The starting design is a 70-residue minibinder modelled against a UPF0175 family protein from Chloroflexota.

Target sequence: MSSTHLELSAEWVNVLRPLADRSLDSFVKELAVLELYRRHLVSGGKAAELLGMERFEFIRYASRLGIPFMDMSPEEMADEAALVQTLR

Starting design: MDKEEKLEIILAIEKGEAFIKKFFPDYKIKSVNVQLNFGPDIPPPEGDNVILMRIGDIILFFEVEEKEEQ

In silico complex, binder last:
């Protein structure tokens, strides 16, 4: 499988380099994948695949960064509770 | 904390436990830490086997460990 290189201008590098604790390519890819996962645009399984991690390893990693595995709004929780009561 | 708030916490814990059973059947819950306000400054929990969930207004950190299998 081939890969694609991401080119960043000097202005990008000047901002990102001091913030990165690893190669810039890995840092940018990880940030992108984490944001996709946070927005529910990719699953935890897909995010893990993109980062070369085991699924549970990724979910724990994201949890430690403050990105929840399950993010249910108060309205969603209330709707499910009401539905459960009516199914009896 | 009033009765309604305590009930919300209990229900959130029960929902989170159900999610662990559904999505992580090979793991059991060791402990749960409950927080009422989630912000950008929430410190990371100790340990590597923690799963974060937000259920309603309740933030839960579930510490899990693998079940032993034969």
């Amino acid at each position: 499988m081939s890969s694609t290189h991401l080119e960043l201008s000097a202005e990008w590098v000047n901002v990102l380099r001091p913030l990165a604790d690893r190669s810039l390519d890995s840092f940018v890819k990880e940030l992108a994948v984490l944001e996709l996962y946070r927005r529910h645009l990719v699953s935890g399984g897909k995010a893990a695949e993109l980062l070369g991690m085991e699924r549970f390893e990724f979910i724990r990693y994201a949890s430690r960064l403050g990105i929840p595995f399950m993010d249910m709004s108060p309205e969603e929780m209330a709707d499910e509770a009401a539905l459960v009561q009516t199914l009896r | 904390m009033d009765k309604e708030e305590k009930l919300e916490i209990i229900l959130a814990i029960e929902k989170g436990e159900a999610f662990i059973k559904k999505f992580f059947p090979d793991y059991k819950i060791k402990s749960v830490n409950v927080q009422l306000n989630f912000g950008p400054d929430i410190p990371p929990p100790e340990g590597d086997n923690v799963i974060l969930m937000r259920i309603g207004d309740i933030i839960l950190f579930f510490e899990v460990e693998e079940k032993e299998e034969q």

The binder's second strand pairs with the target's backbone at F69, M70 and M72. Its first helix lies over target F69, M70, M72 and E80, while binder F24, Y27, I51 and V64 gather around target F56. A binder loop spanning P45 to D48 makes backbone hydrogen bonds with target R60 and R64.

All structures and binding effects described here come from computation, not experiment. Each step mutates the parent, meaning the best design so far, and is judged against it. Residues belong to the binder unless labelled as the target's.

## Step 1: I55F

I55, on the second strand, rests against target M77. With phenylalanine here the modelled interface improves, and this design becomes the parent. The ring keeps M77 and also reaches target M70 and M72, while L11 gains contact with target V84. Flexible methionines mould well around aromatic rings, so the larger residue probably fills this patch more completely.

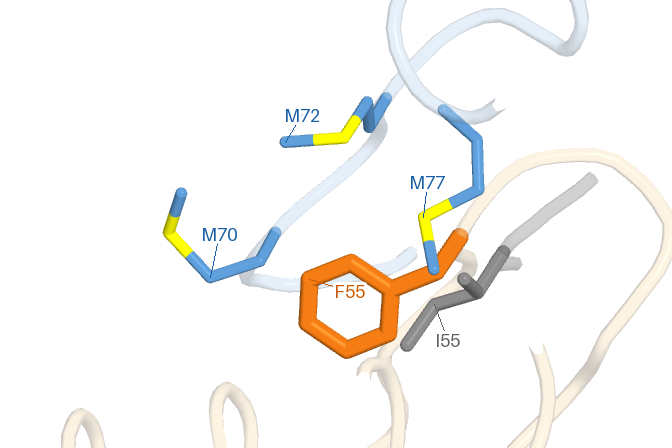
I55F beside target M70, M72 and M77, with the old side chain gray, the new one orange and target residues blue. Here and below, any dashes link polar atoms that lie close in one sampled model; the text counts only contacts that most of the models share.

## Step 2: M53Y

M53 sits in the same strand, against target M70. The tyrosine variant ranks far lower and is dropped. It has no reliable modelled pose, so its contacts cannot be read. A rigid, polar-tipped ring may not fit where a pliable methionine does.

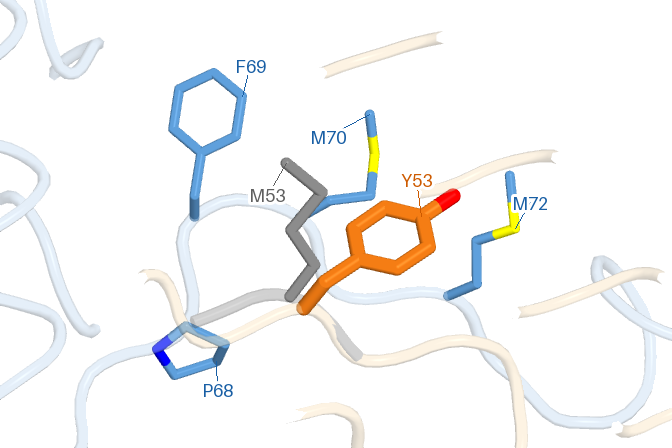
M53Y with target P68, F69, M70 and M72.

## Step 3: F24Y

F24, just past the first helix, nestles among target F56, I59 and F69. Adding a hydroxyl reduces predicted binding, and the parent stays. Y24 loses target I59, and neighbouring F23 loses both its contact with target F69 and a backbone hydrogen bond to target R55. This hydrophobic site seems to accommodate the hydroxyl poorly.

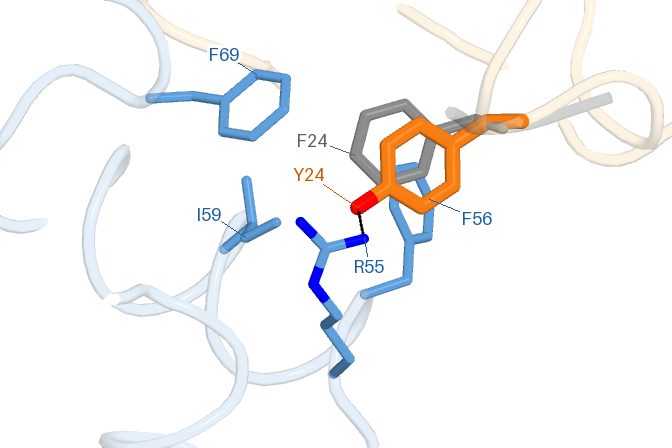
F24Y among target R55, F56, I59 and F69.

## Step 4: E14K

E14, on the first helix, has no persistent contact with the target. The lysine variant is predicted to bind more tightly and is carried forward. K14 makes no lasting contact either, so the contacts do not explain the gain. Reversing a charge on this acidic binder could have a longer-range effect, but that is conjecture.

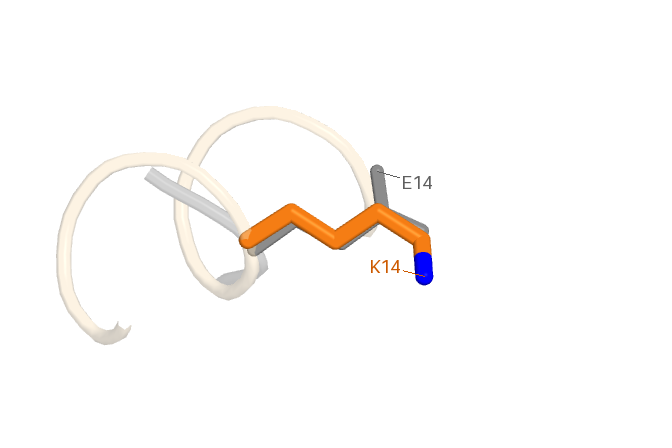
E14K, with no target residue near enough to draw.

## Step 5: L11S, L52T, V64E

L11 touches target M77, A81 and V84, and V64 touches target F56. L52 lies against target S63, G66, I67 and P68, with backbone hydrogen bonds to S63 and F69. The variant ranks far below the parent and is discarded, with no dependable pose. All three mutations make a hydrophobic contact residue more polar, a plausible cause, though their shares cannot be separated.

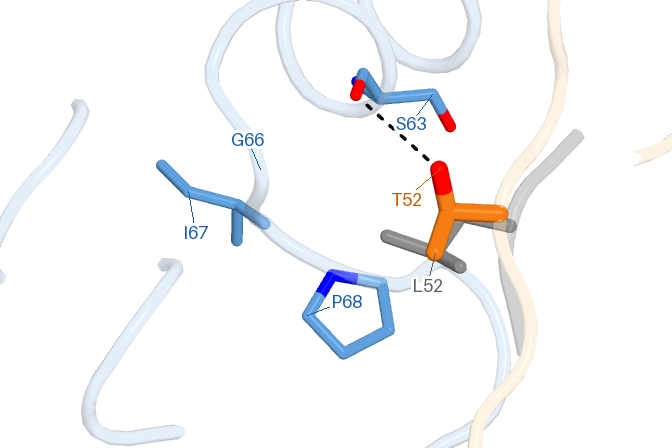
L52T beside target S63, G66, I67 and P68.

## Step 6: K15V, F23Y, R54K

K15 touches target M72 and forms a salt bridge with target E80. F23 contacts target F69 and has a backbone hydrogen bond to target R55. R54 touches target P68, pairs its backbone with target M70 and M72, and forms a salt bridge with target D71. Predicted binding is improved, and all three mutations enter the parent.

V15 now meets target M77, E80 and A81, while Y23 and K54 keep their predecessors' contacts except the salt bridge. A12 gains target M77 and F19 gains target E80 and M72, though L11 loses target V84. Closer seating of the helix may outweigh the lost salt bridges, but no single mutation can be credited.

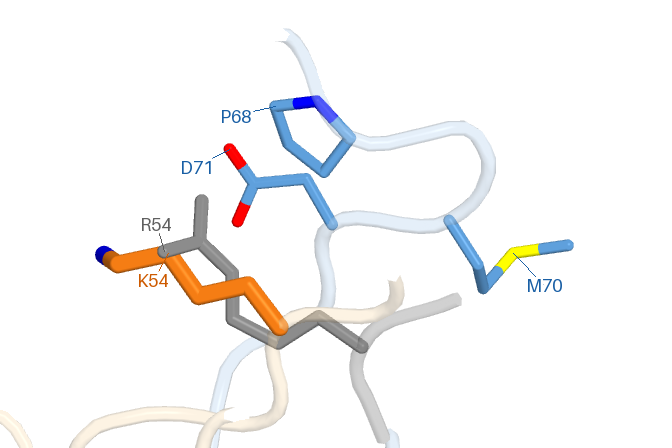
R54K with target P68, M70 and D71.

## Step 7: Y23K, F24I, P45F

Y23 contacts target R55 and F69, F24 sits among target F56, I59 and F69, and P45 leans on target R64. The modelled interface deteriorates sharply, so the parent stands. K23 preserves the contacts of Y23, but I24 retains only target F56 and F45 has no regular partner. Poorer filling at 24 is a likely contributor, and losing the proline may also loosen its loop.

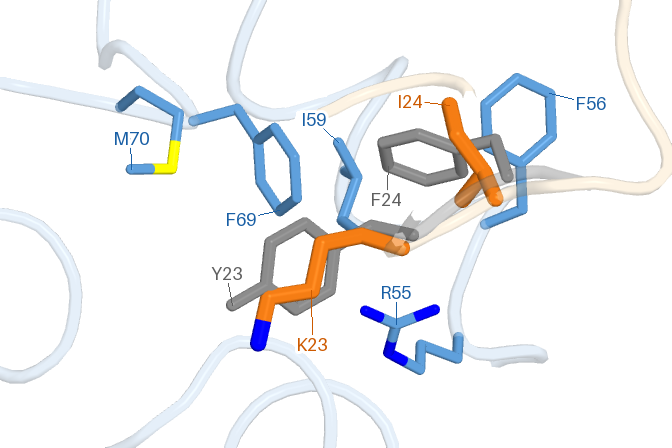
F24I and Y23K near target R55, F56, I59, F69 and M70.

## Step 8: I9V, L11K, K54R

I9 has no lasting target contact, L11 touches target A81, and K54 lies by target P68 and D71. Predicted binding is essentially unchanged, and the parent is kept. V9 stays out of the interface, K11 adds target M77, and R54 repeats the lysine's contacts. D48 gains a salt bridge with target R60. Added contacts evidently need not raise the ranking.

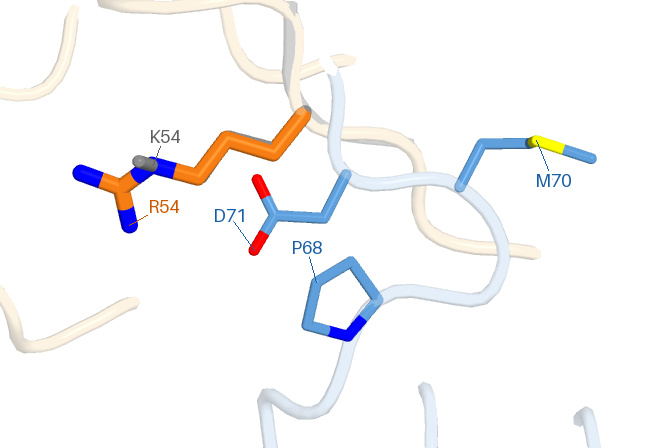
K54R next to target P68, M70 and D71.

## Step 9: L11K, G47K, K54R

L11 and K54 start as in the previous step, and G47, in the loop, only grazes target R64. This combination ranks higher and becomes the parent. K11 touches target M77 and A81, presumably through its hydrocarbon stem. K47 makes a backbone hydrogen bond to target R64, and salt bridges form from R54 to target D71 and from D48 to target R60.

The comparison with step 8 suggests G47K helps, perhaps by steadying a flexible loop. The two variants also differ at position 9, however, so it is not isolated.

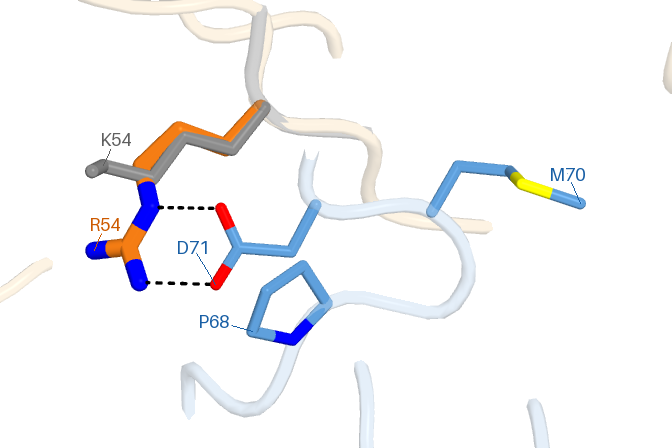
K54R alongside target P68, M70 and D71.

## Step 10: F19P, Y27L, R54N

F19 covers target M70, M72 and E80, Y27 touches target F56, and R54 bridges to target D71. The variant is predicted to bind much more weakly and is set aside. P19 keeps only target M70, L27 still meets target F56, and N54 loses the salt bridge. Some neighbours gain contacts, but G56 loses its backbone bond to target M72. Proline probably distorts the helix as well as removing a broad ring, although the other mutations may contribute.

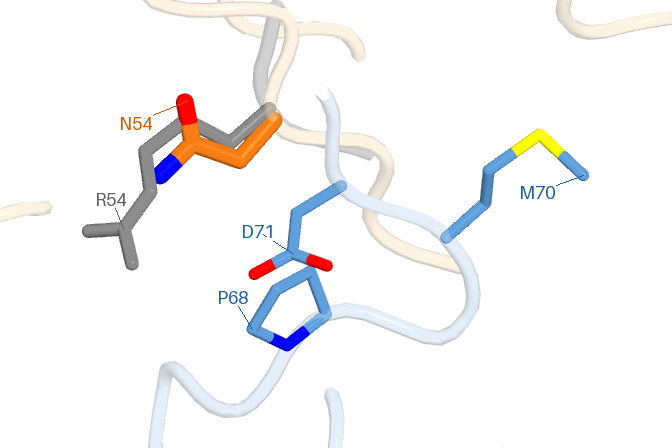
R54N with target P68, M70 and D71.

## Step 11: K11I, Y23V, L52N

K11 touches target M77 and A81, Y23 contacts target R55, F69 and M70, and L52 lies along the target between S63 and F69. The result ranks far lower, leaving the parent in place. No trustworthy pose emerges. As in step 5, a polar residue replaces L52, which hints that the leucine matters, but both steps carry other mutations.

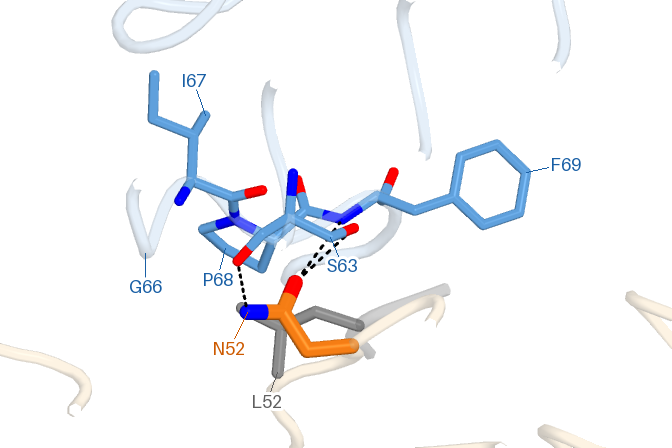
L52N beside target S63, G66, I67, P68 and F69.

## Step 12: F24H

In this parent, F24 touches target R55, F56, I59 and F69. Histidine greatly reduces predicted binding and is not kept. The complex cannot be modelled with confidence. Together with F24Y, this single mutation suggests that being aromatic is not enough: the site appears to favor a nonpolar ring.

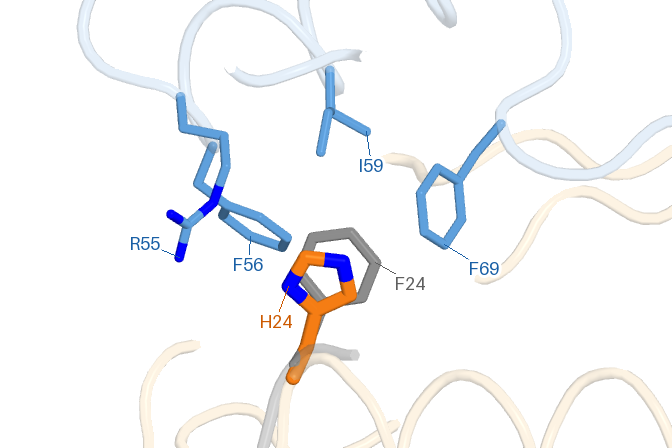
F24H among target R55, F56, I59 and F69.

## Step 13: E8I, Y23F, F24L

E8 brushes target M77, while Y23 and F24 lie together over target R55 and F69, with F24 also reaching target F56 and I59. The modelled interface deteriorates greatly, and the parent remains. I8 is still peripheral and F23 keeps the tyrosine's contacts, but L24 holds only target F56. K11 loses target M77, and D48 its salt bridge to target R60. Since earlier parents carried F23, the smaller side chain at 24 is the likeliest cause.

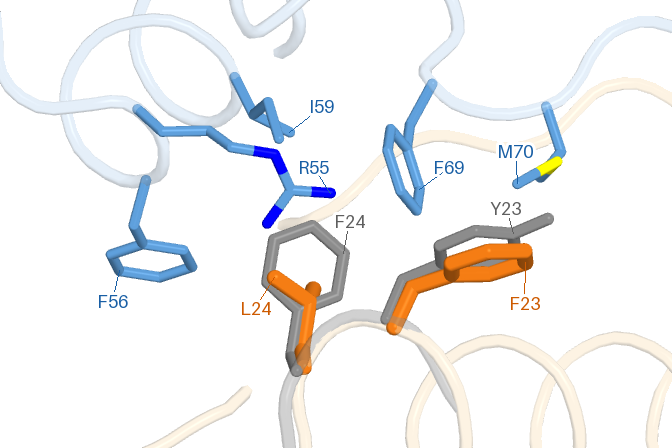
F24L and Y23F near target R55, F56, I59, F69 and M70.

## Step 14: E8M, F24V, P44Y

E8 and P44 only skim target M77 and R64 respectively, whereas F24 is enclosed by target R55, F56, I59 and F69. This design falls far below the parent in rank and goes no further. M8 and Y44 make fuller contact with their partners, but V24 keeps only target F69. K47 loses its bond to target R64, and D48 its bridge to target R60. Gains at the rim apparently cannot offset an underfilled pocket and a disturbed loop.

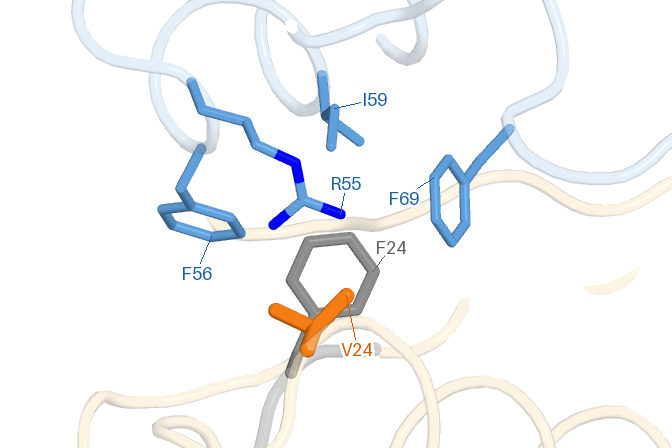
F24V with target R55, F56, I59 and F69.

## Step 15: K14L, D48E, R54L

K14 lightly touches target V84. D48 forms salt bridges with target R60 and R64, and R54 with target D71. Predicted binding is reduced, so none of these mutations is retained. L14 remains marginal, E48 bridges only to target R60, and L54 keeps the backbone pairing without the charge. Y23 also loses target M70, while F55 gains it. The lost charge pairs may explain the drop, though step 6 improved without the bridge to D71.

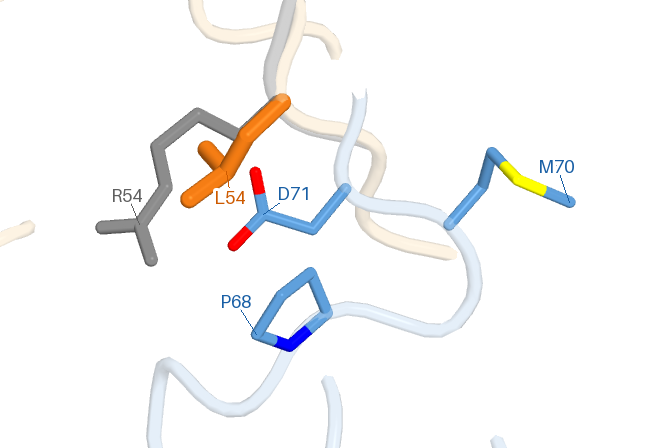
R54L beside target P68, M70 and D71.

## Step 16: F19Y, K47R, R54H

F19 lies over target M70, M72 and E80, K47 has its backbone bond to target R64, and R54 pairs with target D71. The variant is predicted to bind far more weakly, and the parent holds. Y19 adds a hydrogen bond to target E80, but R47 merely grazes target R64 and H54 lacks the salt bridge. P45 loses contact with target R64, and V15 shifts from target M77 to M72. The cost may be spread across loop, strand and helix.

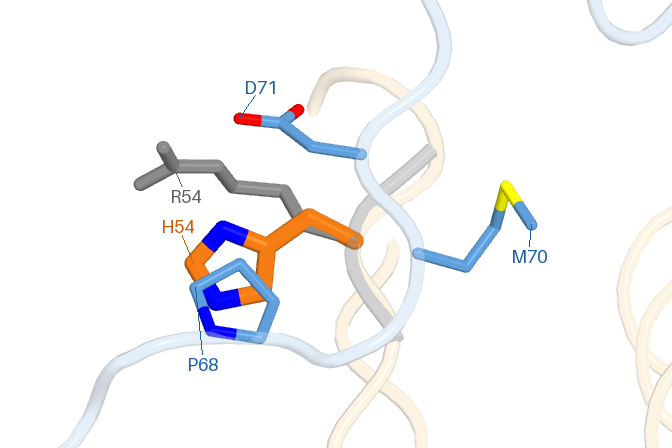
R54H with target P68, M70 and D71.

## Step 17: Y23W, D48G, N49V

Y23 contacts target R55, F69 and M70, D48 bridges to target R60 and R64, and N49 touches target F56. Predicted binding drops steeply, and the variant is dropped. W23 loses target M70. G48 has only a backbone bond to target R64, and K47 loses its own, although V49 and I51 gain target R60. Removing the acid beside these arginines plausibly hurts, but the tryptophan may share the blame.

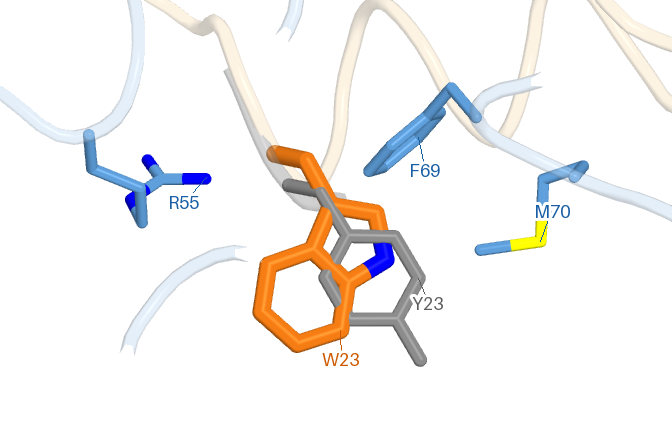
Y23W near target R55, F69 and M70.

## The resulting design

The best design comes from step 9 and carries L11K, E14K, K15V, F23Y, G47K and I55F, with arginine restored at 54. It ranks far higher than the start, and its interface is confidently predicted.

Final sequence: MDKEEKLEIIKAIKVGEAFIKKYFPDYKIKSVNVQLNFGPDIPPPEKDNVILMRFGDIILFFEVEEKEEQ

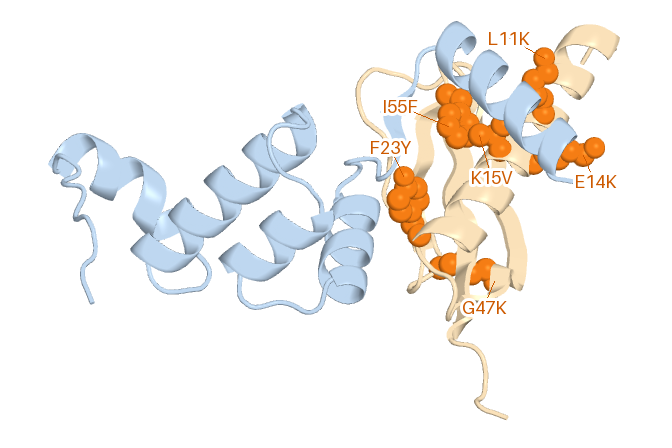
The whole final complex, with the target pale blue, the binder pale orange and side chains that differ from the start as orange spheres.

## What this target wants

The predictions favor a binder strand paired with target F69 to M72, with hydrophobic contacts on either side. The clearest requirement is phenylalanine at 24, against target F56, I59 and F69. Tyrosine and histidine each rank lower alone, and smaller aliphatic residues appear only in much lower-ranked combinations. Single mutations also favor phenylalanine over isoleucine at 55, by the target's methionines, methionine over tyrosine at 53, and, for unclear reasons, lysine over glutamate at 14.

Evidence from combined mutations is softer. It favors leucine at 52, phenylalanine at 19, valine at 15, and tyrosine or phenylalanine at 23. It also supports arginine or lysine at 54 near target D71, and a loop with P45, K47 and an aspartate at 48 facing target R60 and R64. The predictions argue against polar replacements at 24 and 52, proline within the first helix, and trading central contacts for extra ones at the rim.